The target was a putative acyltransferase from Grimontia.

Target sequence: MNTLGKHIEYRWLNTDSEQYQQALSLRYRLFFEPAALPWEVLFDADEDNSLHLAAICGGELLAYGRLTKRDDSTMQISQMVVSPDQQRKGLGEAMLSRLVANAKKHLTKSIILSARLHAMPLYEKLGFNKMGYVYTSPKTGIKHIKMKLVL

Starting binder, a 65-residue minibinder: RVRVVVPAARAGSGRPTRAVLRRARRHPREVDDAYLARLSEYFDPVPFRLDGEPTLLLVPRPEAR

Structure prediction before any mutation:
């Protein structure tokens, strides 16, 4: 065991796993619970056809990100979340880098996402560029901007 | 009380995947009328039968994303 720091495993989740349930709980708590939305809002049209990446330490989910194929050349990242007690430790960047690497492996030409404004600097650091204008999610009231990375 | 299932499929296909159905069988979800009314703001309920049992498929509305 490494006594100098955490050993973090990055895993593509099976939807039957305990860690997938932890991911649902974390996403609900941070995205939808503050607006008093029903639990089922987690399950949008993309959930079932997506790849689910997690950062895990000692069986505990620390971060989550979702990758969905849009067409032959485009993938979408969504639902990026880091546990509040794990913020500012580079997990967001590590998760994003791994999602991008997976898209490259599938010969993807571009990656799109809808960024919450506070997360925009993270995506810009990885080379994503703004597309269009800021908009407000009708479900949550949270402001977003679409962003794209050309690979 | 009414059994509900959240499909991941696009409206065009209409059918839940095997993974969605497996999860629904392992973790049955039943809601009362008040909760269902809240869900109707985000989903269109579609009649469905899961293993012969009356169920509502909760199809996401286009503006629910």
């Amino acid at each position: 065991m490494n006594t100098l720091g955490k050993h973090i495993e990055y895993r593509w989740l099976n939807t039957d796993s305990e860690q997938y349930q932890q991911a649902l709980s974390l996403r609900y708590r941070l995205f939808f619970e503050p607006a008093a939305l029903p639990w089922e809002v987690l399950f949008d049209a993309d959930e079932d056809n997506s790849l689910h990446l997690a950062a895990i330490c000692g069986g505990e989910l620390l971060a989550y990100g979702r990758l969905t194929k849009r067409d032959d050349s485009t993938m979408q990242i969504s639902q990026m979340v880091v546990s509040p007690d794990q913020q500012r430790k580079g997990l967001g960047e590590a998760m994003l880098s791994r999602l991008v690497a997976n898209a490259k492996k599938h010969l993807t030409k571009s990656i799109i996402l809808s960024a919450r404004l506070h997360a925009m600097p993270l995506y810009e650091k990885l080379g994503f560029n703004k597309m269009g204008y800021v908009y407000t999610s009708p479900k949550t009231g949270i402001k977003h901007i679409k962003m794209k990375l050309v690979l | 009380r009414v059994r509900v299932v959240v499909p991941a499929a696009r409206a065009g296909s209409g059918r839940p995947t095997r993974a969605v159905l497996r999860r629904a069988r392992r973790h049955p979800r039943e809601v009362d009328d008040a909760y269902l009314a809240r869900l109707s703001e985000y989903f269109d309920p579609v009649p469905f039968r899961l293993d012969g049992e009356p169920t509502l498929l909760l199809v996401p509305r286009p503006e629910a994303r």

Nothing was measured in a lab, so every structure and every effect described here is a computed prediction.

Trial 1 made the swaps A19N, V20I and L39F in the starting binder, and the result was far less likely to bind, by the model. In this parent, Leu39 on the second helix rested against the target's Pro38 and Glu40, while the binder's Ala19 and Val20 lay near target Asp48. The variant had no reliable placement. A rigid aromatic ring may have been too bulky for the leucine's space.

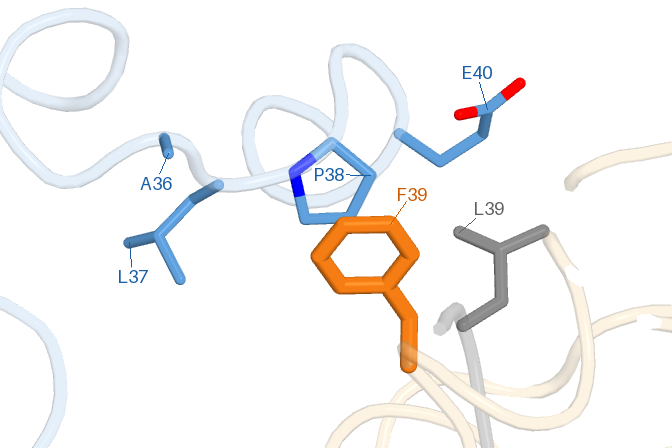
L39F beside target Ala36, Leu37, Pro38 and Glu40, with the old side chain gray, the new one orange and the target's residues blue. Throughout, dashed lines are the polar contacts of just the one model drawn; the discussion ignores those that don't recur across predictions.

Trial 2, with R10Q, R22Q and R29L, was computed to be unfavorable. The binder lost two salt bridges, from Arg22 to target Asp16 and from Arg29 to target Glu40. Leucine still touched Glu40 but offered no charge to pair with it. Removing positive charges from opposite such an acidic surface was a plausible cause.

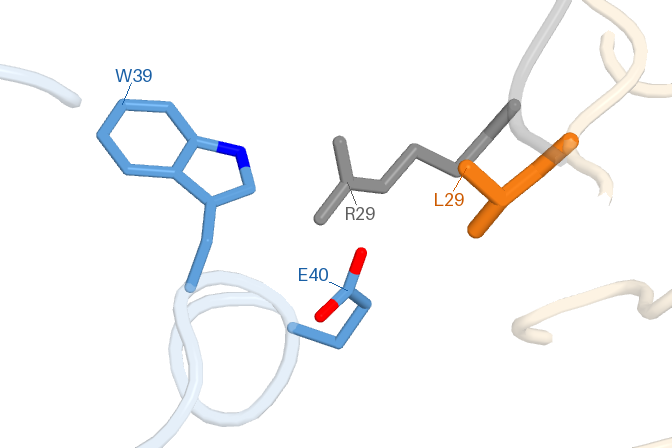
R29L with target Trp39 and Glu40.

Trial 3 combined R10A, A11L and V20T, which made the binder far more likely to bind, by the model, and gave a new parent. None of the new side chains held a steady contact, so the gain had no direct explanation. The pose shifted, however. The backbone of binder Ala9 now hydrogen-bonded to target Asp48, and binder Arg25 reached the target's Glu18 and the backbone of its Asp16. These bonds may have outweighed the loss of the salt bridge from binder Arg22.

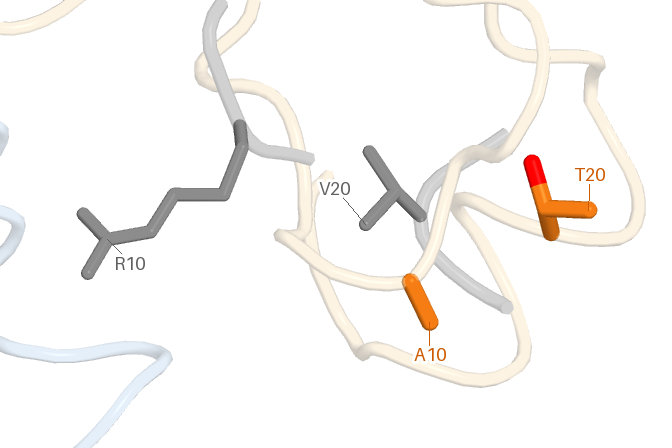
R10A and V20T, with the old binder laid onto the new pose and no target residue close enough to draw.

In trial 4, R23K, E30L and P45M were computed to be unfavorable. Lys23 only grazed target Asp16, as the arginine had, and the other two positions stayed off the interface. The damage appeared to be indirect: the binder lost the bonds from its Ala9 and Arg26 to target Asp48, and from its Arg25 to target Glu18.

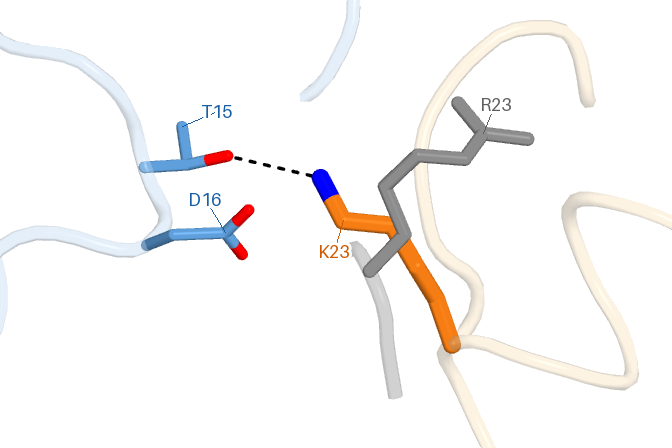
R23K near target Thr15 and Asp16, with the old binder laid onto the new pose.

Trial 5 introduced A9L, Y35E and P54D, leaving the binder much less likely to bind, by the model. Tyr35, on the binder's second helix, had lain against the target's Pro38 and Glu40 and hydrogen-bonded to both Glu40 and the backbone of Trp39. Glutamate removed the ring and would put a negative charge beside another, which may be why no credible complex emerged.

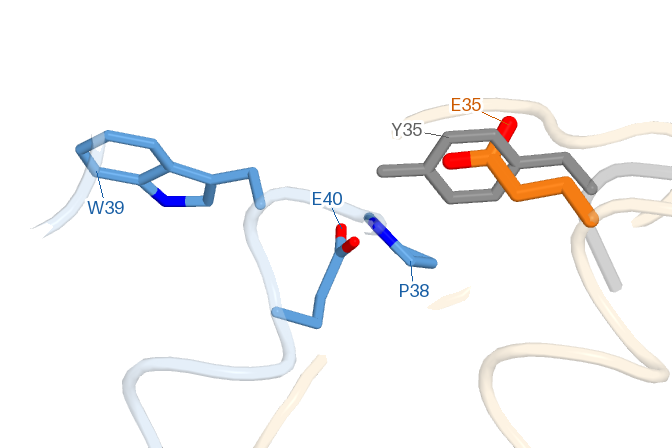
Y35E laid onto the parent's pose, with target Pro38, Trp39 and Glu40.

The swaps of trial 6, V6I, R25K, F43Y and E63V, were computed to be strongly unfavorable. The binder's Val6 and Phe43 had both flanked target Glu40, and each was enlarged, perhaps crowding it. Valine at 63 also ruled out the parent's salt bridge to target Lys139. The variant's position was too uncertain to separate these effects.

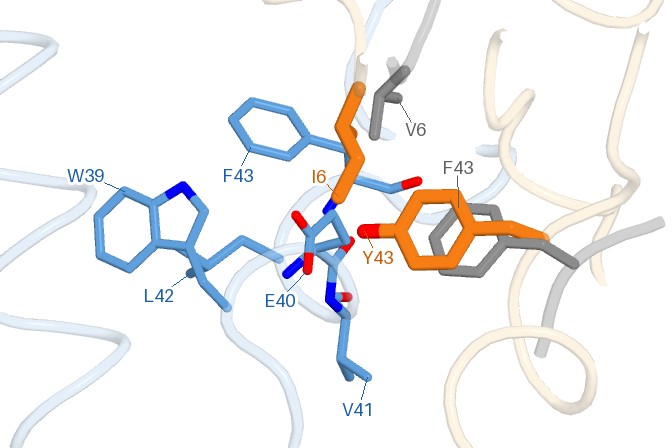
F43Y and V6I laid onto the parent's pose, with target Trp39, Glu40, Val41, Leu42 and Phe43.

Trial 7 carried R38F, L39R, Y42K and R65W. By the model it was far less likely to bind, and it found no dependable pose. The binder's Leu39 and Tyr42 had covered a largely nonpolar patch formed by the target's Leu37, Pro38 and Val41, a poor setting for two charged side chains. Phenylalanine also could not replace the hydrogen bond from binder Arg38 to the backbone of target Ala36.

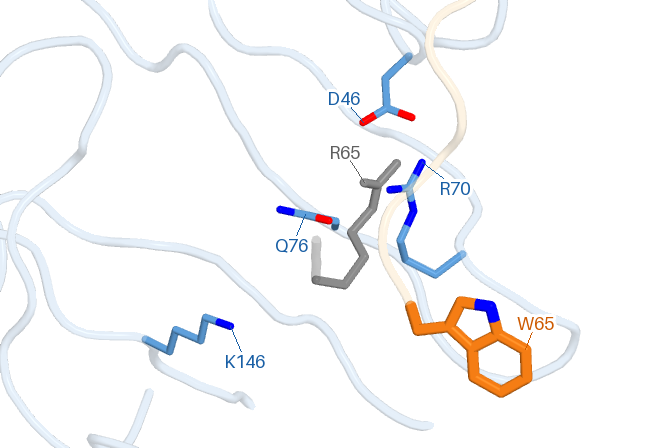
R65W laid onto the parent's pose, with target Asp46, Arg70, Gln76 and Lys146.

For trial 8, the set Y35E, Y42R, E63R and A64R was computed to be highly unfavorable. Both interface tyrosines of the binder's second helix were gone, and the new arginines at 42 and 63 replaced residues that had contacted target Lys139. Lost ring contacts and charge repulsion were both plausible, though no trustworthy structure was available to show either.

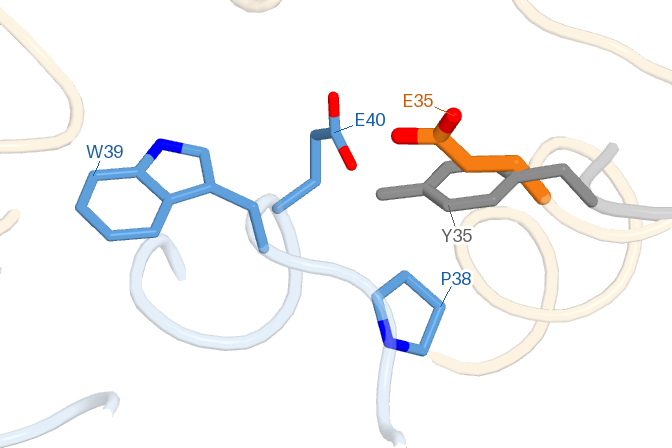
Y35E laid onto the parent's pose, next to target Pro38, Trp39 and Glu40.

With A8T, L39V and E63Y, trial 9 was much less likely to bind, by the model, and its placement was unresolved. Valine is shorter than leucine and less suited to a helix, so it may have fallen short of the target's Pro38 and Glu40. Tyrosine at 63 lacked the charge that had paired with target Lys139.

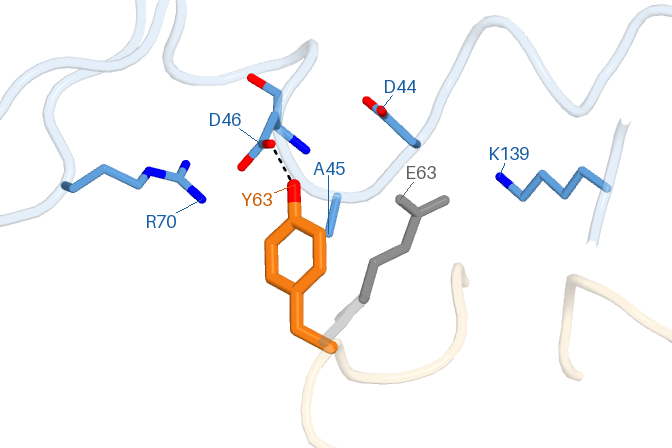
E63Y among target Asp44, Ala45, Asp46, Arg70 and Lys139.

Trial 10 tested Y35N, P60N and R65H, and the computed effect was strongly unfavorable. The binder's Asn35 still touched target Pro38 but lost the tyrosine's hold on Trp39 and Glu40. Its Asn60 added hydrogen bonds to the backbone of the target's Phe43 and Ala45, and His65 removed a like-charge approach to target Arg70. Those apparent gains did not compensate, suggesting that the tyrosine's contacts mattered more.

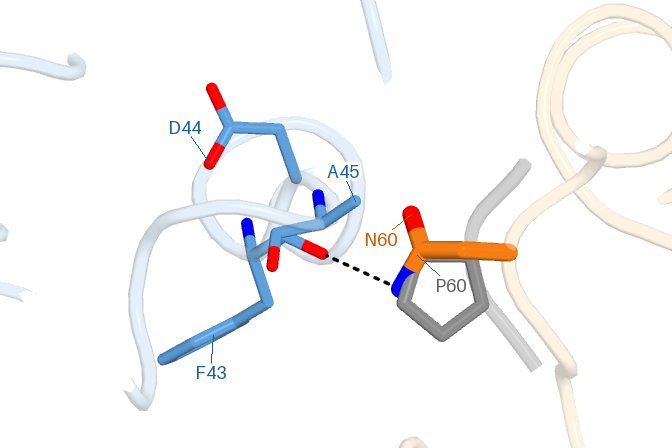
P60N with target Phe43, Asp44 and Ala45.

Trial 11 brought P7I, R26T, Y35R and E63D, a combination far less likely to bind, by the model. No convincing pose formed. Arginine at 35 might seem a good partner for target Glu40, but it probably could not reproduce the flat ring's fit against target Pro38. Threonine at 26 also gave up a salt bridge to target Asp48.

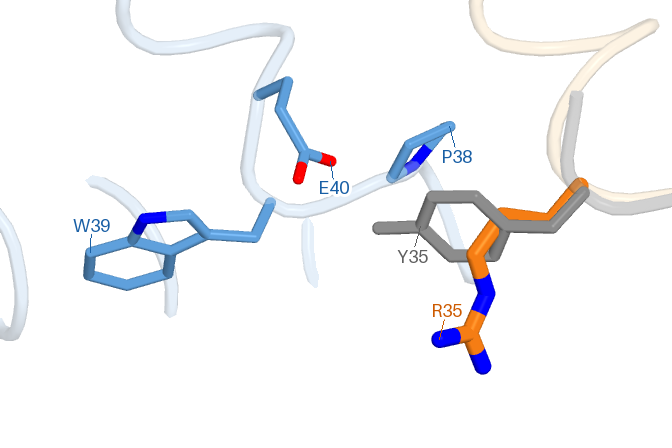
Y35R laid onto the parent's pose, with target Pro38, Trp39 and Glu40.

Trial 12 made R18A, R23K, P28S and D44E, which were computed to be favorable and were carried forward as the new parent. The pose shifted, and binder Lys23 formed a salt bridge with target Asp48, which the binder's Ala9 backbone no longer bonded. The binder's Pro7, Ala9 and His27 gathered around target Phe43, while its Val6 left the interface. R23K had made no such bridge in trial 4, so the three accompanying swaps, none in steady contact with the target, may have helped to position it.

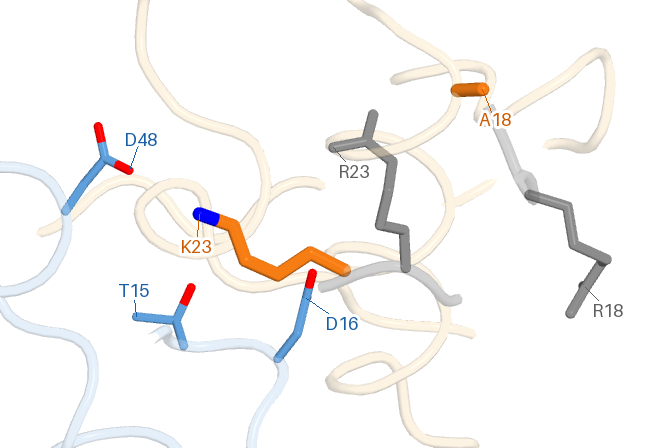
R23K and R18A, with target Thr15, Asp16 and Asp48.

In trial 13, A9W, Y35F, F43D and R65K left the binder far less likely to bind, by the model, with no reliable complex. Phenylalanine at 35 kept the ring but lacked the hydroxyl for hydrogen bonding. Aspartate at binder position 43 would face target Glu40 with a like charge, and tryptophan at 9 may have crowded target Phe43. Any of these could have been responsible.

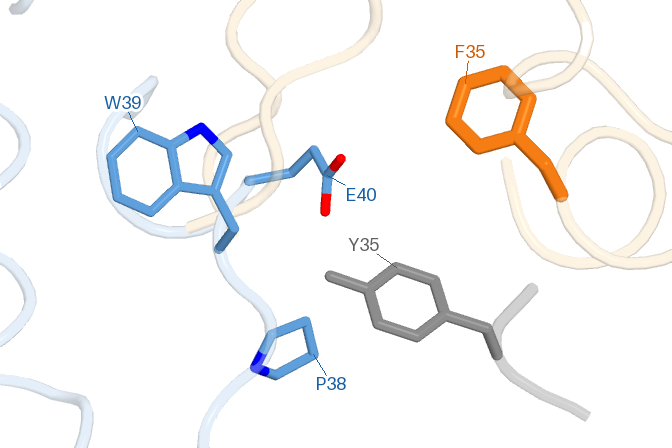
Y35F laid onto the parent's pose, with target Pro38, Trp39 and Glu40.

Trial 14, comprising V5I, G12A, L58R and E63D, was computed to be very unfavorable and could not be placed with confidence. Leu58, on the binder's last strand, had rested against target Glu40. Arginine offered a complementary charge but may not have fitted that space. Aspartate at 63 kept its charge, with less reach toward target Lys139.

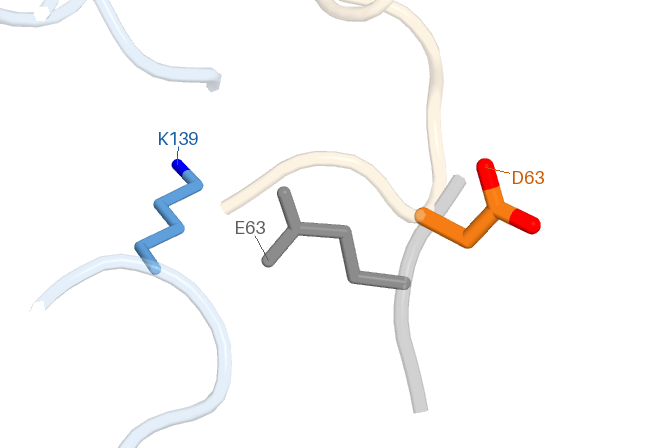
E63D laid onto the parent's pose, with target Lys139.

After V2G, G12R and L21E in trial 15, the binder was less likely to bind, by the model. Arg12, in a binder loop, lay against target Asp48 where glycine had hardly reached, but it formed no salt bridge. The other two positions made no steady contact. The contacts did not explain the decline, which may have arisen in the binder's own fold.

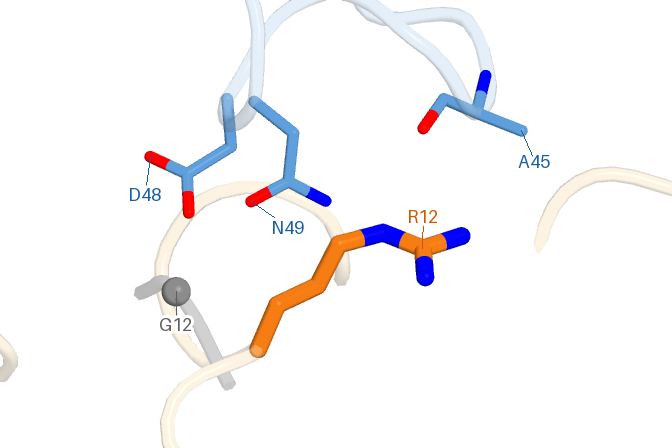
G12R with target Ala45, Asp48 and Asn49.

Trial 16 paired R29T with L39V and P60Q, and was computed to be strongly unfavorable. Binder Arg29 had lain along target Trp39 and formed a salt bridge with target Glu40, and a short, neutral threonine was unlikely to do either job. The binder's Leu39 was shortened too, and its Pro60 had fitted against the target's Asp44 and Ala45. No clear binding mode remained.

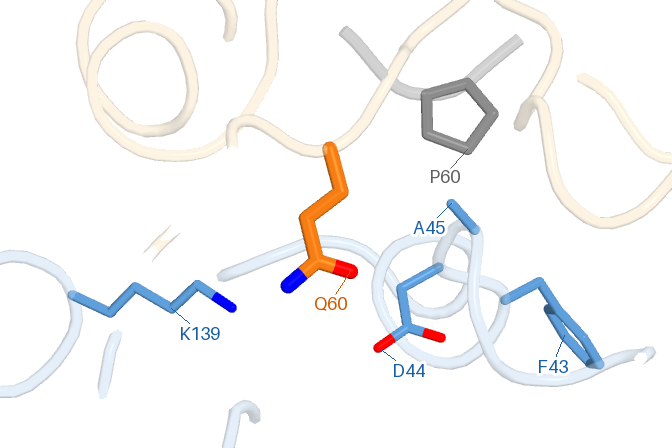
P60Q with target Phe43, Asp44, Ala45 and Lys139.

Trial 17 used G12A, Y42H, L58I and R65L and came out much less likely to bind, by the model. Binder Tyr42 had spanned the target's Leu37, Pro38, Val41 and Lys139, whereas the smaller histidine reached only Val41. Isoleucine at 58 lost the contact with target Glu40, suggesting that shape mattered as well as hydrophobicity. Removing the positive charge near target Arg70 did not rescue the variant.

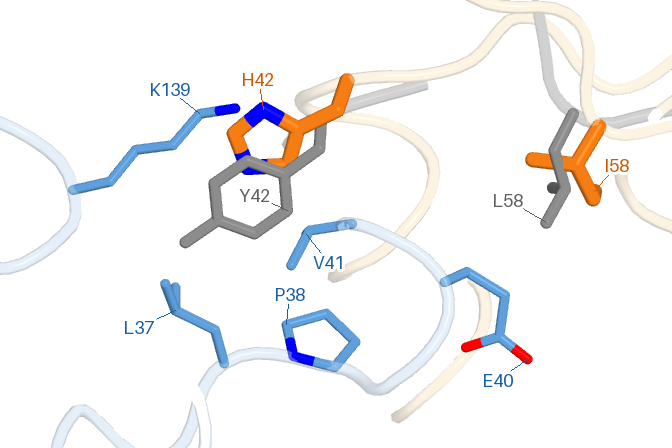
Y42H and L58I with target Leu37, Pro38, Glu40, Val41 and Lys139.

The computed effect of trial 18, with R29K, L39V, L58T and E63Q, was strongly unfavorable. Three swaps altered binder residues surrounding target Glu40, and the fourth neutralized the partner of target Lys139. Each was modest chemically, but together they may have loosened the fit enough to leave the pose undetermined.

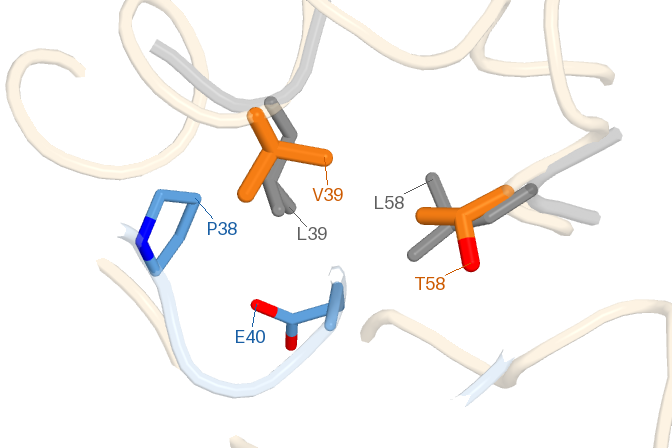
L39V and L58T with target Pro38 and Glu40.

Trial 19 made R26Q, F43V and L58M, and this variant was far less likely to bind, by the model, lacking any firm placement. Binder Arg26 had only brushed the target, so the other swaps were likelier causes. Valine removed the ring that had covered the target's Glu40 and Val41, and flexible methionine may have supported Glu40 less well than leucine.

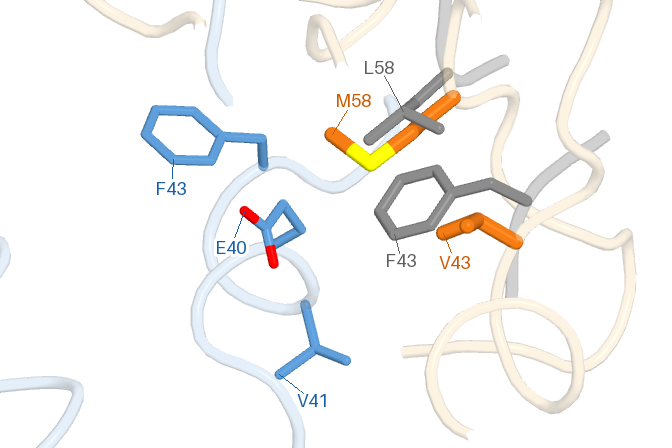
F43V and L58M with target Glu40, Val41 and Phe43.

The best design overall came from trial 12. It carried R10A, A11L and V20T together with R18A, R23K, P28S and D44E. By the model, it was far more likely to bind than the starting binder, and its interface was predicted with confidence.

Final binder: RVRVVVPAAALGSGRPTAATLRKARRHSREVDDAYLARLSEYFEPVPFRLDGEPTLLLVPRPEAR

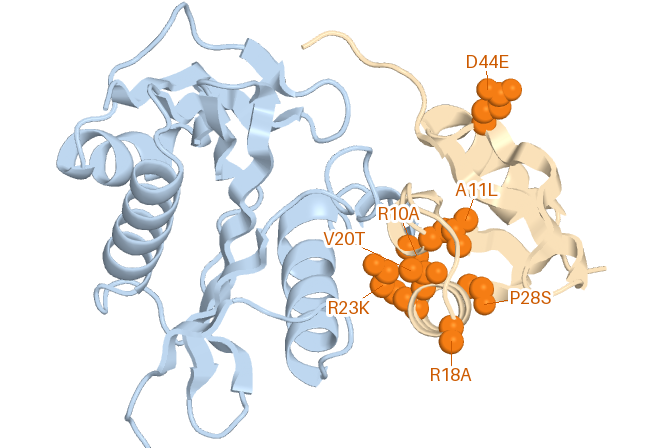
The whole final complex, with the target pale blue, the binder pale orange and the side chains that differ from the start as orange spheres.

The predictions favored a binder that enclosed the target's stretch from Leu37 to Val41, especially Glu40. On the binder, that meant tyrosine at 35 for both ring contact and hydrogen bonds, tyrosine at 42 to span the nonpolar patch, leucines at 39 and 58, and phenylalanine at 43. Around this core they favored matched charges: binder Arg29 with target Glu40, binder Lys23 with target Asp48, and binder Glu63 with target Lys139. The binder's Arg38 bonded to the backbone of target Ala36, its Pro60 met the target's Asp44 and Ala45, and its Pro7, Ala9 and His27 surrounded target Phe43.

The predictions argued against shrinking, enlarging or charging the core side chains, placing acids beside target Glu40, and removing salt bridges. Both improvements left the core intact and changed peripheral residues, with an accompanying shift in pose. Because every trial combined several swaps, these preferences remained inferences from recurring patterns.